User: What surface of the non-specific lipid-transfer protein from Mesangiospermae does this 93-residue minibinder cover?

Target: MAREKSVMCMVMVLGVASIIRGTGAAEECSTVTALVAACSSFVNYGTPDPTPGAPCCVAMTTLSNIASSTEMRQAVCRCVMDLITTYNPNATAIATLPGFCGVSLGFTIDPNTDCE

Starting binder: DKKSVKFFSTEQNGKNYYTLILIMGDKALAFFTNSEKVAKEVEKLSEKLIKSGKLTDKIFIQFAKALGSIKDDDTEDEALKKIDKIYKELLNQ

Here is the predicted structure of the unmutated complex.
Amino acid sequence: MAREKSVMCMVMVLGVASIIRGTGAAEECSTVTALVAACSSFVNYGTPDPTPGAPCCVAMTTLSNIASSTEMRQAVCRCVMDLITTYNPNATAIATLPGFCGVSLGFTIDPNTDCE
Amino acid sequence: DKKSVKFFSTEQNGKNYYTLILIMGDKALAFFTNSEKVAKEVEKLSEKLIKSGKLTDKIFIQFAKALGSIKDDDTEDEALKKIDKIYKELLNQ
């Protein structure tokens, strides 16, 4: 019988912007912001590199699954662009983040990205 | 009063992972685990905190701190016992 594995548990308390441009959409982007914030060390400082199985990459895989339809991809894209504008993360880090986790969001994380 | 709980399951490299996000106003608590049972119990507790009207800023921080007591080397049973203790401490005040 395989040995019972230890659980992986990680808790993060995150600041989430309460107002995002375009009305009361803050609640719609709260989930996206919380998921990206699991990668806060990397997206702010470029280190440490995200690894599969760690919370950052679990969050990025979750985000990729949310962005599975055209409509949801566009909504996630808009939230990510708002996040970039609001927090001004390390541009190279956030652009390379999906690749480090082996996922695709269906859009390039770049200030010039057109989400529509 | 913007309080909600979101629960996600995902697969990465053939392994299942679970994410719970508790949103309270401009704050969020994210809980990540590889145990569905642990994640479901944390979800249940989060929902009870919201329904009870007891989810204040103080209780939110206490909840996050208490969940942080669950160690990476705990077994599933040890983690579930800690969650039961958190339940009793936060909902019986």
């Amino acid at each position: 019988m395989a040995r019972e594995k230890s659980v992986m548990c990680m808790v993060m308390v995150l600041g989430v912007a309460s107002i995002i441009r375009g009305t009361g959409a803050a609640e719609e982007c709260s989930t996206v912001t919380a998921l990206v914030a699991a990668c806060s060390s990397f997206v702010n400082y470029g280190t440490p590199d995200p690894t599969p199985g760690a919370p950052c990459c679990v969050a990025m895989t979750t985000l990729s699954n949310i962005a599975s339809s055209t409509e949801m991809r566009q909504a996630v894209c808009r939230c990510v662009m708002d996040l970039i504008t609001t927090y001004n993360p390390n541009a190279t880090a956030i652009a390379t983040l999906p690749g480090f986790c082996g996922v695709s969001l269906g859009f390039t994380i770049d200030p010039n990205t057109d989400c529509e | 009063d913007k309080k909600s709980v979101k629960f996600f399951s995902t697969e990465q490299n053939g392994k299942n992972y679970y994410t719970l996000i508790l949103i309270m106003g401009d704050k969020a608590l994210a809980f990540f685990t590889n145990s569905e049972k642990v994640a479901k119990e944390v979800e249940k507790l989060s929902e009870k905190l919201i329904k009870s009207g007891k989810l204040t800023d103080k209780i939110f921080i206490q909840f996050a701190k208490a969940l942080g007591s669950i160690k990476d080397d705990d077994t599933e049973d040890e983690a579930l016992k800690k969650i039961d203790k958190i339940y009793k401490e936060l909902l019986n005040q």

Expert: It covers a largely hydrophobic target strand, M8 to G15, and a neighbouring helical face that includes A34, L35, V58 and T62. The binder's third strand pairs with the target strand, while side chains from its sheet rest on the helices. All structures and binding effects here are computed, not measured. Each variant is made from and compared with the working design, the best so far.

User: What is the expected binding outcome of I23F?

Expert: Likely improved, so F23 enters the working design. On the binder's second strand, isoleucine reaches only target S30, whereas phenylalanine also covers T31 and A34. The larger ring plausibly buries more of this helix. Binder K6 also gains a hydrogen bond to target T31.

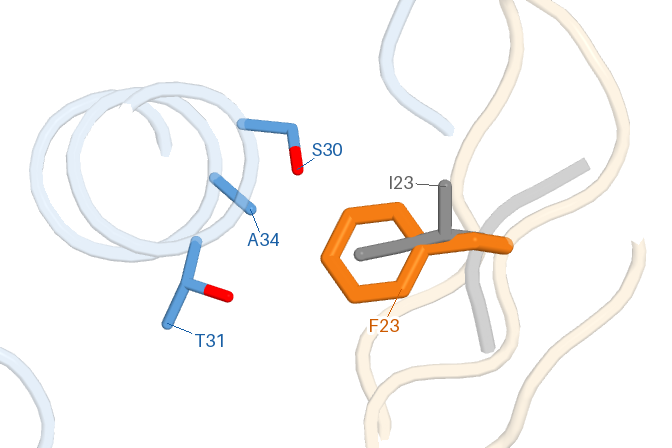
I23F beside target S30, T31 and A34, with the old side chain gray, the new one orange and target residues blue. Only one of the repeated predictions is pictured each time, with dashes for its possible hydrogen bonds; the text follows the consensus of the predictions, so the two can differ.

User: How would you classify T10N/Q12M?

Expert: Strongly affinity-reducing in the prediction, and not kept. On the first strand, binder Q12 hydrogen-bonds to target T61 and the backbone of G53 and C101. Methionine lies in the same area but makes none of those bonds. Binder position 10 meanwhile trades its hydrogen bond to target N65 for one to T62. Losing the polar network may explain the drop, though neither mutation is isolated.

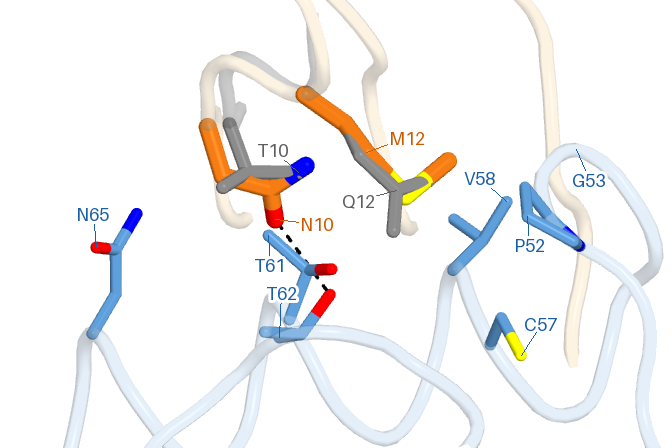
T10N/Q12M near target G53, T61, T62 and N65.

User: What affinity change is expected for F31Y/T33I?

Expert: None to speak of is predicted, so the working design stands. On the third strand, the ring at binder position 31 moves from target C9 to V11. Binder I33 touches C9 but gives up threonine's hydrogen bond to the target M8 backbone. Added nonpolar contact may offset the lost bond.

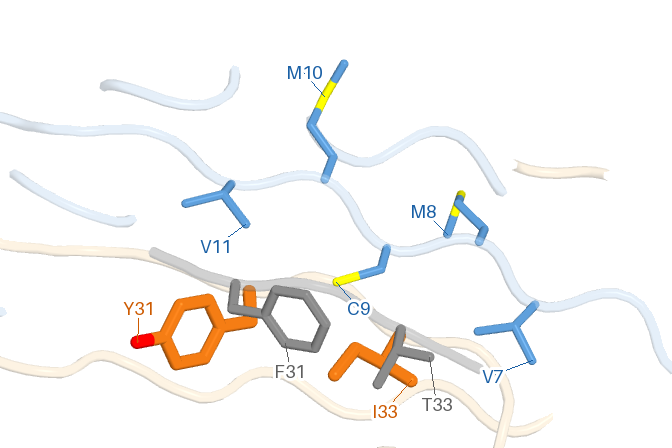
F31Y/T33I along target M8, C9 and V11.

User: How is K6R likely to compare with the working design?

Expert: Likely comparable, and lysine stays. Binder K6, on the first strand, hydrogen-bonds to target T31, while arginine only grazes it. That suggests the bond contributes little.

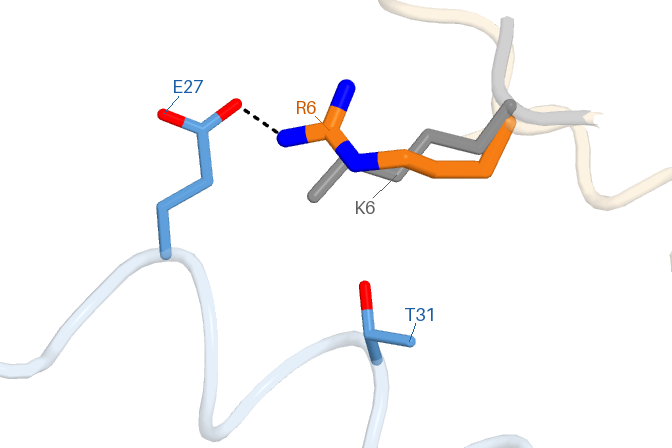
K6R near target E27 and T31.

User: Is K3V/A30L enhancing, reducing or neutral for affinity?

Expert: Neutral as modelled, and not adopted. Binder position 3 has no lasting target contact with either side chain. On the third strand, L30 keeps alanine's backbone bond to target M12 and adds contact with L14 and A34. Losses elsewhere, including binder A28's contact with target L14, may cancel that gain.

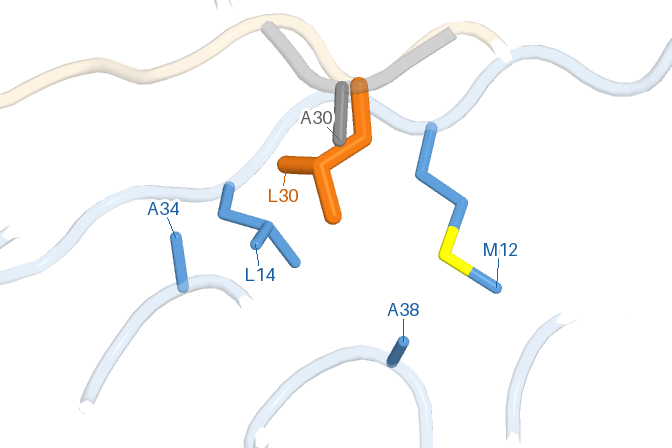
A30L among target M12, L14, A34 and A38.

User: What should happen to affinity with F23I/F31Y?

Expert: Little change is expected, so both phenylalanines remain. Returning binder position 23 to isoleucine loses target T31 and A34, while binder Y31 keeps target C9 and adds V11. Since I23F helps alone, tyrosine may be compensating for its reversal, but that is an inference.

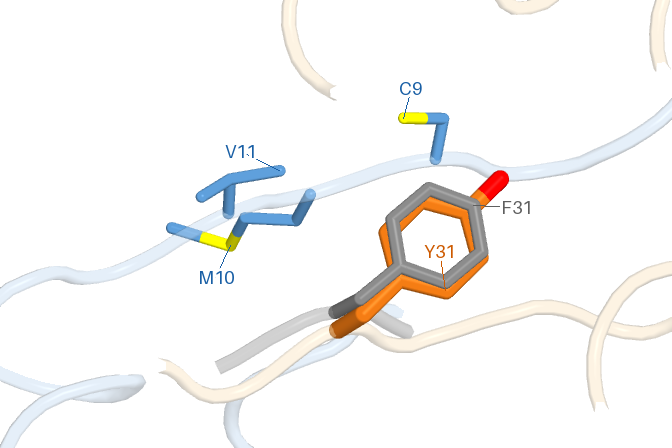
F31Y beside target C9, M10 and V11.

User: Give the expected binding outcome of F31W/I61T.

Expert: Likely impaired, and the pair is dropped. Binder W31 adds target V11 to the existing C9 contact. In the binder's second helix, I61 brushes target V13, and threonine makes no stable contact. Binder F23 also loses target T31. The bulky indole may fit poorly, or threonine may weaken the helix; the contacts do not settle which.

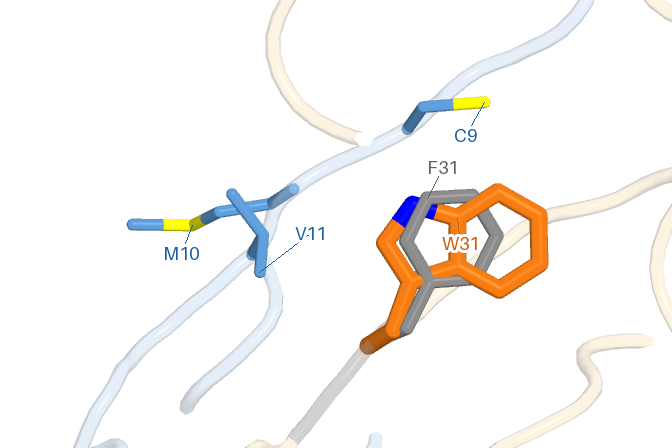
F31W against target C9, M10 and V11.

User: Which class does Y17W/L67F fall into?

Expert: Predicted to be affinity-reducing, so neither is kept. On the second strand, binder W17 retains target M8 and V58 but exchanges G53 for M10. Binder position 67, in the second helix, touches target V11 either way. Two larger side chains may disturb the fit, as binder Q12's backbone partner also switches from target C101 to C57.

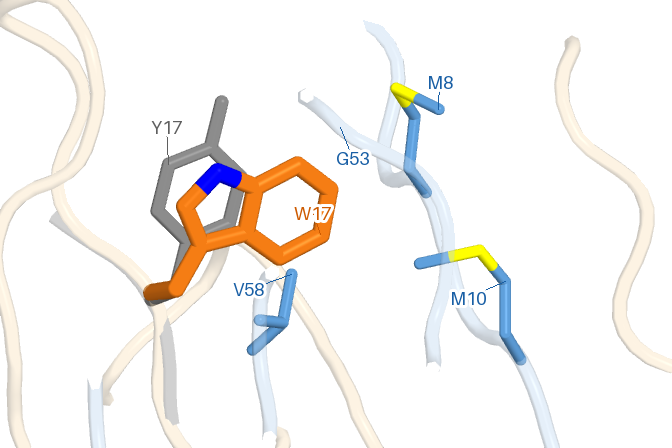
Y17W among target M8, M10, G53 and V58.

User: What is the expected affinity change for A30I?

Expert: Essentially none is computed, and alanine stays. Like leucine, isoleucine preserves the backbone bond to target M12 and reaches L14 and A34, while binder K6 loses its bond to target T31. There seems to be room here, but filling it is not enough for a gain.

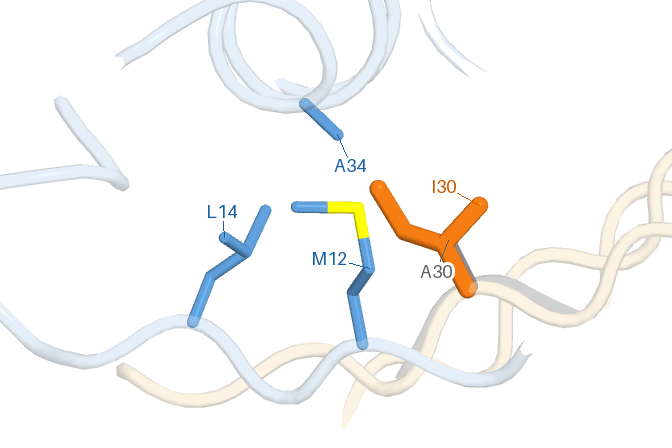
A30I beside target M12, L14 and A34.

User: How is Y17H expected to fare?

Expert: Binding is likely impaired, so tyrosine stays. Histidine still meets target G53 and V58 but no longer reaches M8, and binder F32 loses target A59. Tyrosine apparently bridges the target's strand, loop and helix, whereas histidine and tryptophan each miss one of its partners.

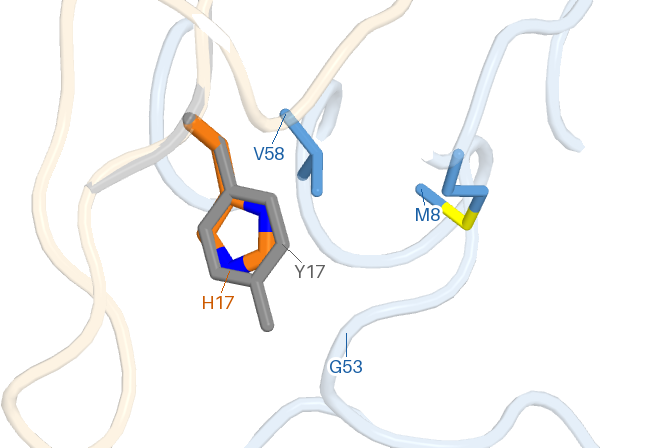
Y17H near target M8, G53 and V58.

User: Classify the effect of T19I/A30L on affinity.

Expert: Affinity-enhancing in the prediction, and both join the working design. On the second strand, binder T19 only skims target L35, V58 and T62, while isoleucine settles against V58, A59 and T62. Binder L30 again adds target L14 and A34. A hydrocarbon side chain plausibly suits the mostly nonpolar patch better than a hydroxyl. The neutral results at position 30 point toward I19, though it is not tested alone.

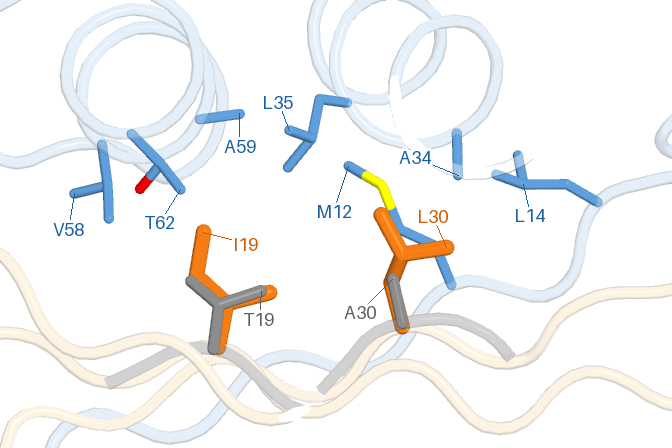
T19I/A30L with target L14, A34, V58, A59 and T62.

User: Which way should affinity move with F32N?

Expert: A decrease is predicted, and F32 is retained. This third-strand ring lies against target M10, M12, P55 and V58. Asparagine keeps the backbone bond to M10 and adds a hydrogen bond to the P55 backbone, but its packing shrinks to P55 alone. The new bond apparently cannot repay the lost hydrophobic burial.

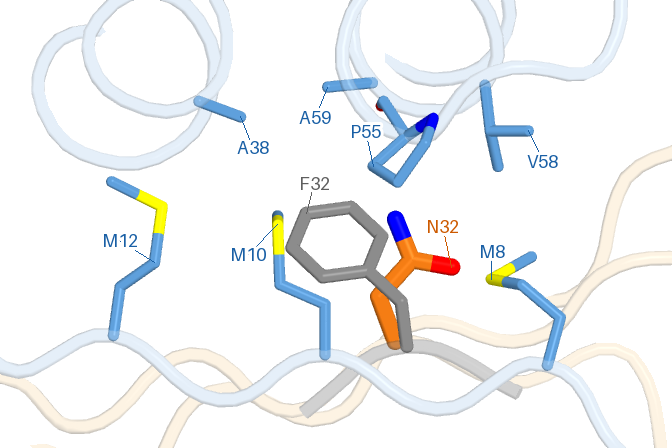
F32N amid target M10, M12, P55 and V58.

User: What binding outcome is expected from D1S/K27E?

Expert: Likely improved, and both are carried forward. Their own contacts do not explain it: binder position 1 has no persistent partner before or after, and binder position 27, on the third strand, stays at the fringe of target L14, G15 and V16. The effect may be indirect, since binder D26 gains a backbone bond to target A17, and binder Q12 bonds to the target C57 backbone.

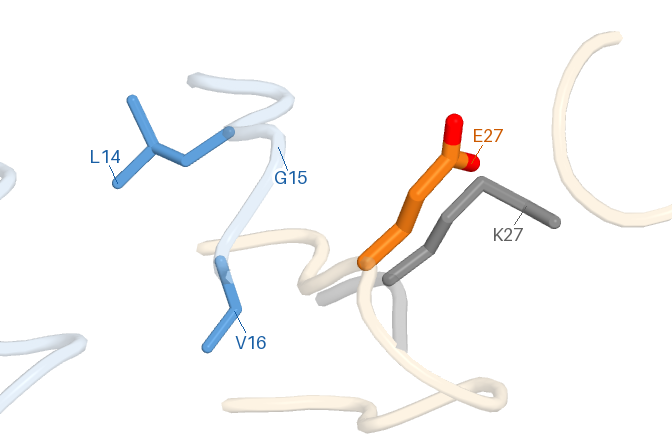
K27E near target L14, G15 and V16.

User: Is Q12N/F23L affinity-enhancing, affinity-reducing or neutral?

Expert: Affinity-reducing as modelled, so it is set aside. Binder N12 keeps hydrogen bonds to target G53 and T61 but loses glutamine's contacts with P52 and C57. Binder L23 holds target S30 but loses A34. Both replacements are shorter, so reduced reach is a plausible cause, with the share of each unknown.

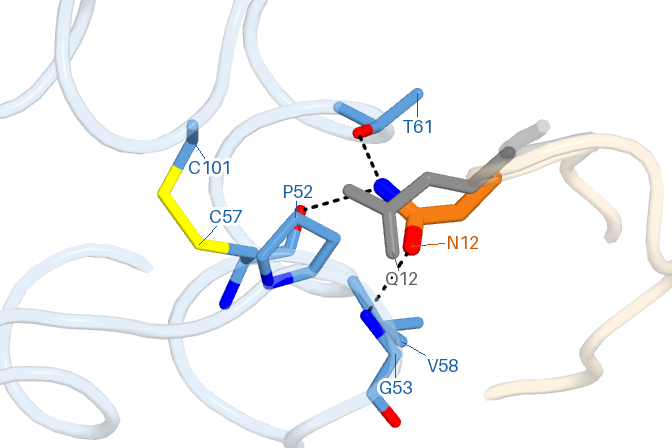
Q12N near target P52, G53, C57 and T61.

User: What change in affinity is expected for I19W/E76Y?

Expert: A large predicted decrease, and the working design stands. Beforehand, binder I19 sits against target V58, A59 and T62, and binder E76, in the third helix, lightly touches target K5 and V7. The variant cannot be placed reliably on the target, so its contacts are unknown. Tryptophan may be too large for the site, but E76Y could also contribute.

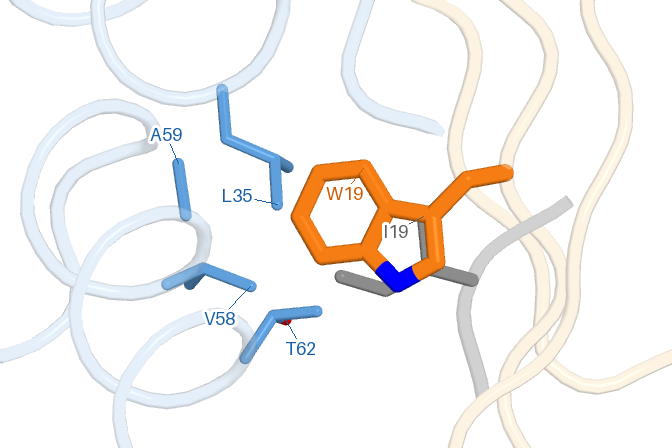
I19W with target L35, V58, A59 and T62.

User: How should I21P bind relative to the working design?

Expert: Likely much more weakly, so isoleucine stays. From the second strand, binder I21 rests on target A34 and L35, while proline has no sustained contact. Proline also lacks a backbone NH and may distort the sheet. That would fit the more distant losses, including the salt bridge from binder K2 to target E27.

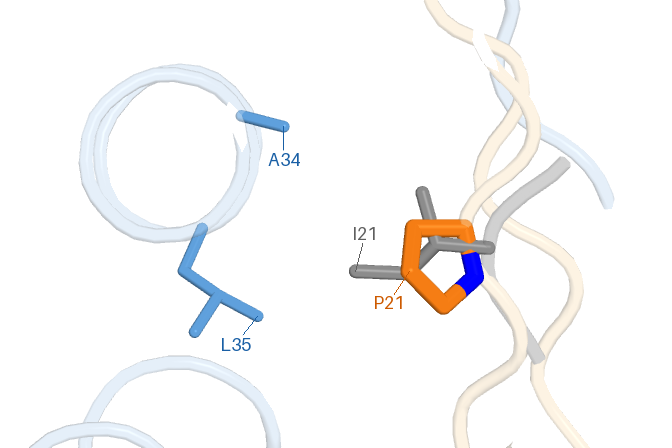
I21P beside target A34 and L35.

User: How would you classify D74S?

Expert: Predicted to be neutral, and not adopted. This binder loop residue bonds to target V7 backbone to backbone, and serine does the same, which probably explains the tolerance.

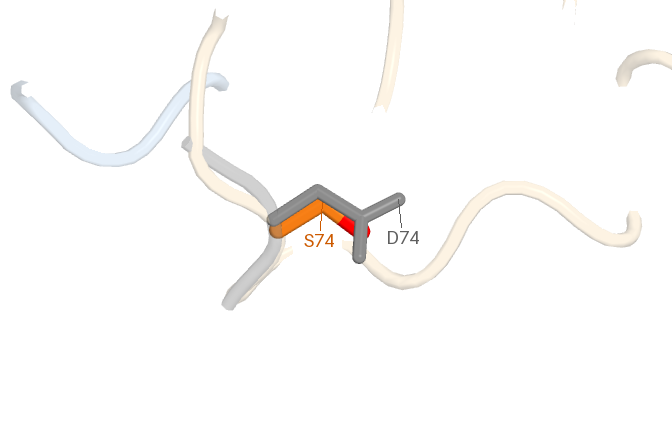
D74S, with no target residue close enough to be drawn.

User: What is the expected affinity change for D26N/L30Q?

Expert: No appreciable change is predicted, and the pair is not kept. The binder does shift, however. Its loop position 26 pairs with target G22 and T23 instead of V16 and A17. Binder Q30 pairs with target S18 instead of M12, swaps L14 for I20 and bonds to the A34 backbone. Another stretch of target thus lies along the binder's strand, so this says little about either mutation in the earlier arrangement.

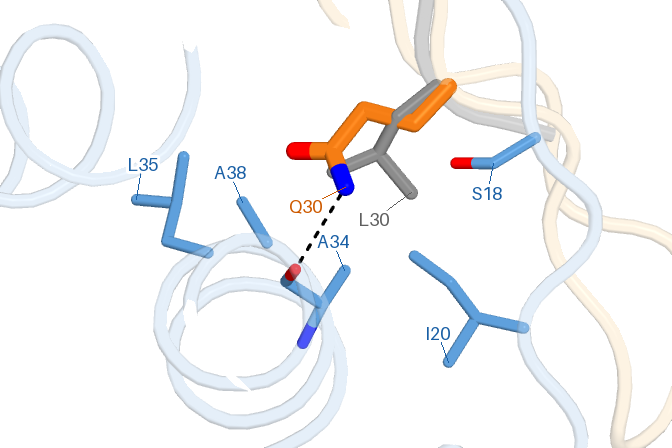
L30Q near target S18, I20 and A34, with the old binder laid onto the new pose.

User: Give the expected binding outcome of F32L/S35A.

Expert: Likely comparable, leaving the working design unchanged. Binder L32 keeps target P55 and V58 but loses M12 and the backbone bond to M10. Binder loop position 35 touches target V7 as either residue. Set beside F32N, this suggests that nonpolar character matters more than aromaticity at position 32, although S35A could mask a cost.

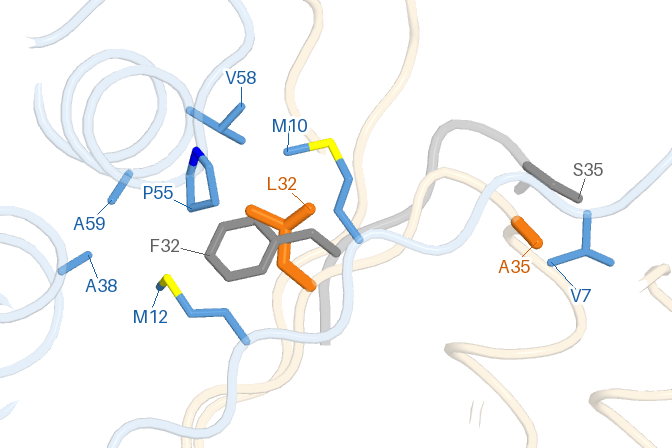
F32L/S35A with target V7, M10, M12, P55 and V58.

User: Which design is best overall, and what does this target want from a binder?

Expert: The best carries D1S/T19I/I23F/K27E/A30L. It is predicted to bind far better than the start, with a confidently modelled interface.

Final binder: SKKSVKFFSTEQNGKNYYILILFMGDEALLFFTNSEKVAKEVEKLSEKLIKSGKLTDKIFIQFAKALGSIKDDDTEDEALKKIDKIYKELLNQ

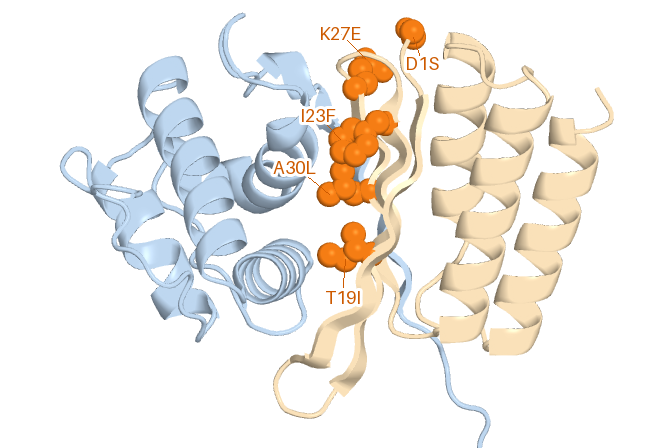
The final complex, with the target pale blue, the binder pale orange and side chains that differ from the start as orange spheres.

The predictions favor an intact binder sheet whose positions 28, 30 and 32 pair with the backbone of target L14, M12 and M10. Against the target's helices, they favor fitted hydrophobic side chains: binder I19 on target V58, A59 and T62, binder I21 on target A34 and L35, and binder F23 on target S30 and A34. Binder position 32 appears to need a nonpolar group, phenylalanine or perhaps leucine, against target P55 and V58.

Near target G53, they favor binder Q12 for its reach and hydrogen bonds, and binder Y17 for its span from target M8 to V58. Binder S1 and E27 help as a pair, for unclear reasons, while binder positions 6, 30 and 74 allow some variation.

The predictions argue against proline at binder position 21, a small polar residue at 32 and histidine at 17. Less certainly, because the mutations come in pairs, they also argue against replacing Q12 or putting tryptophan at 17, 19 or 31.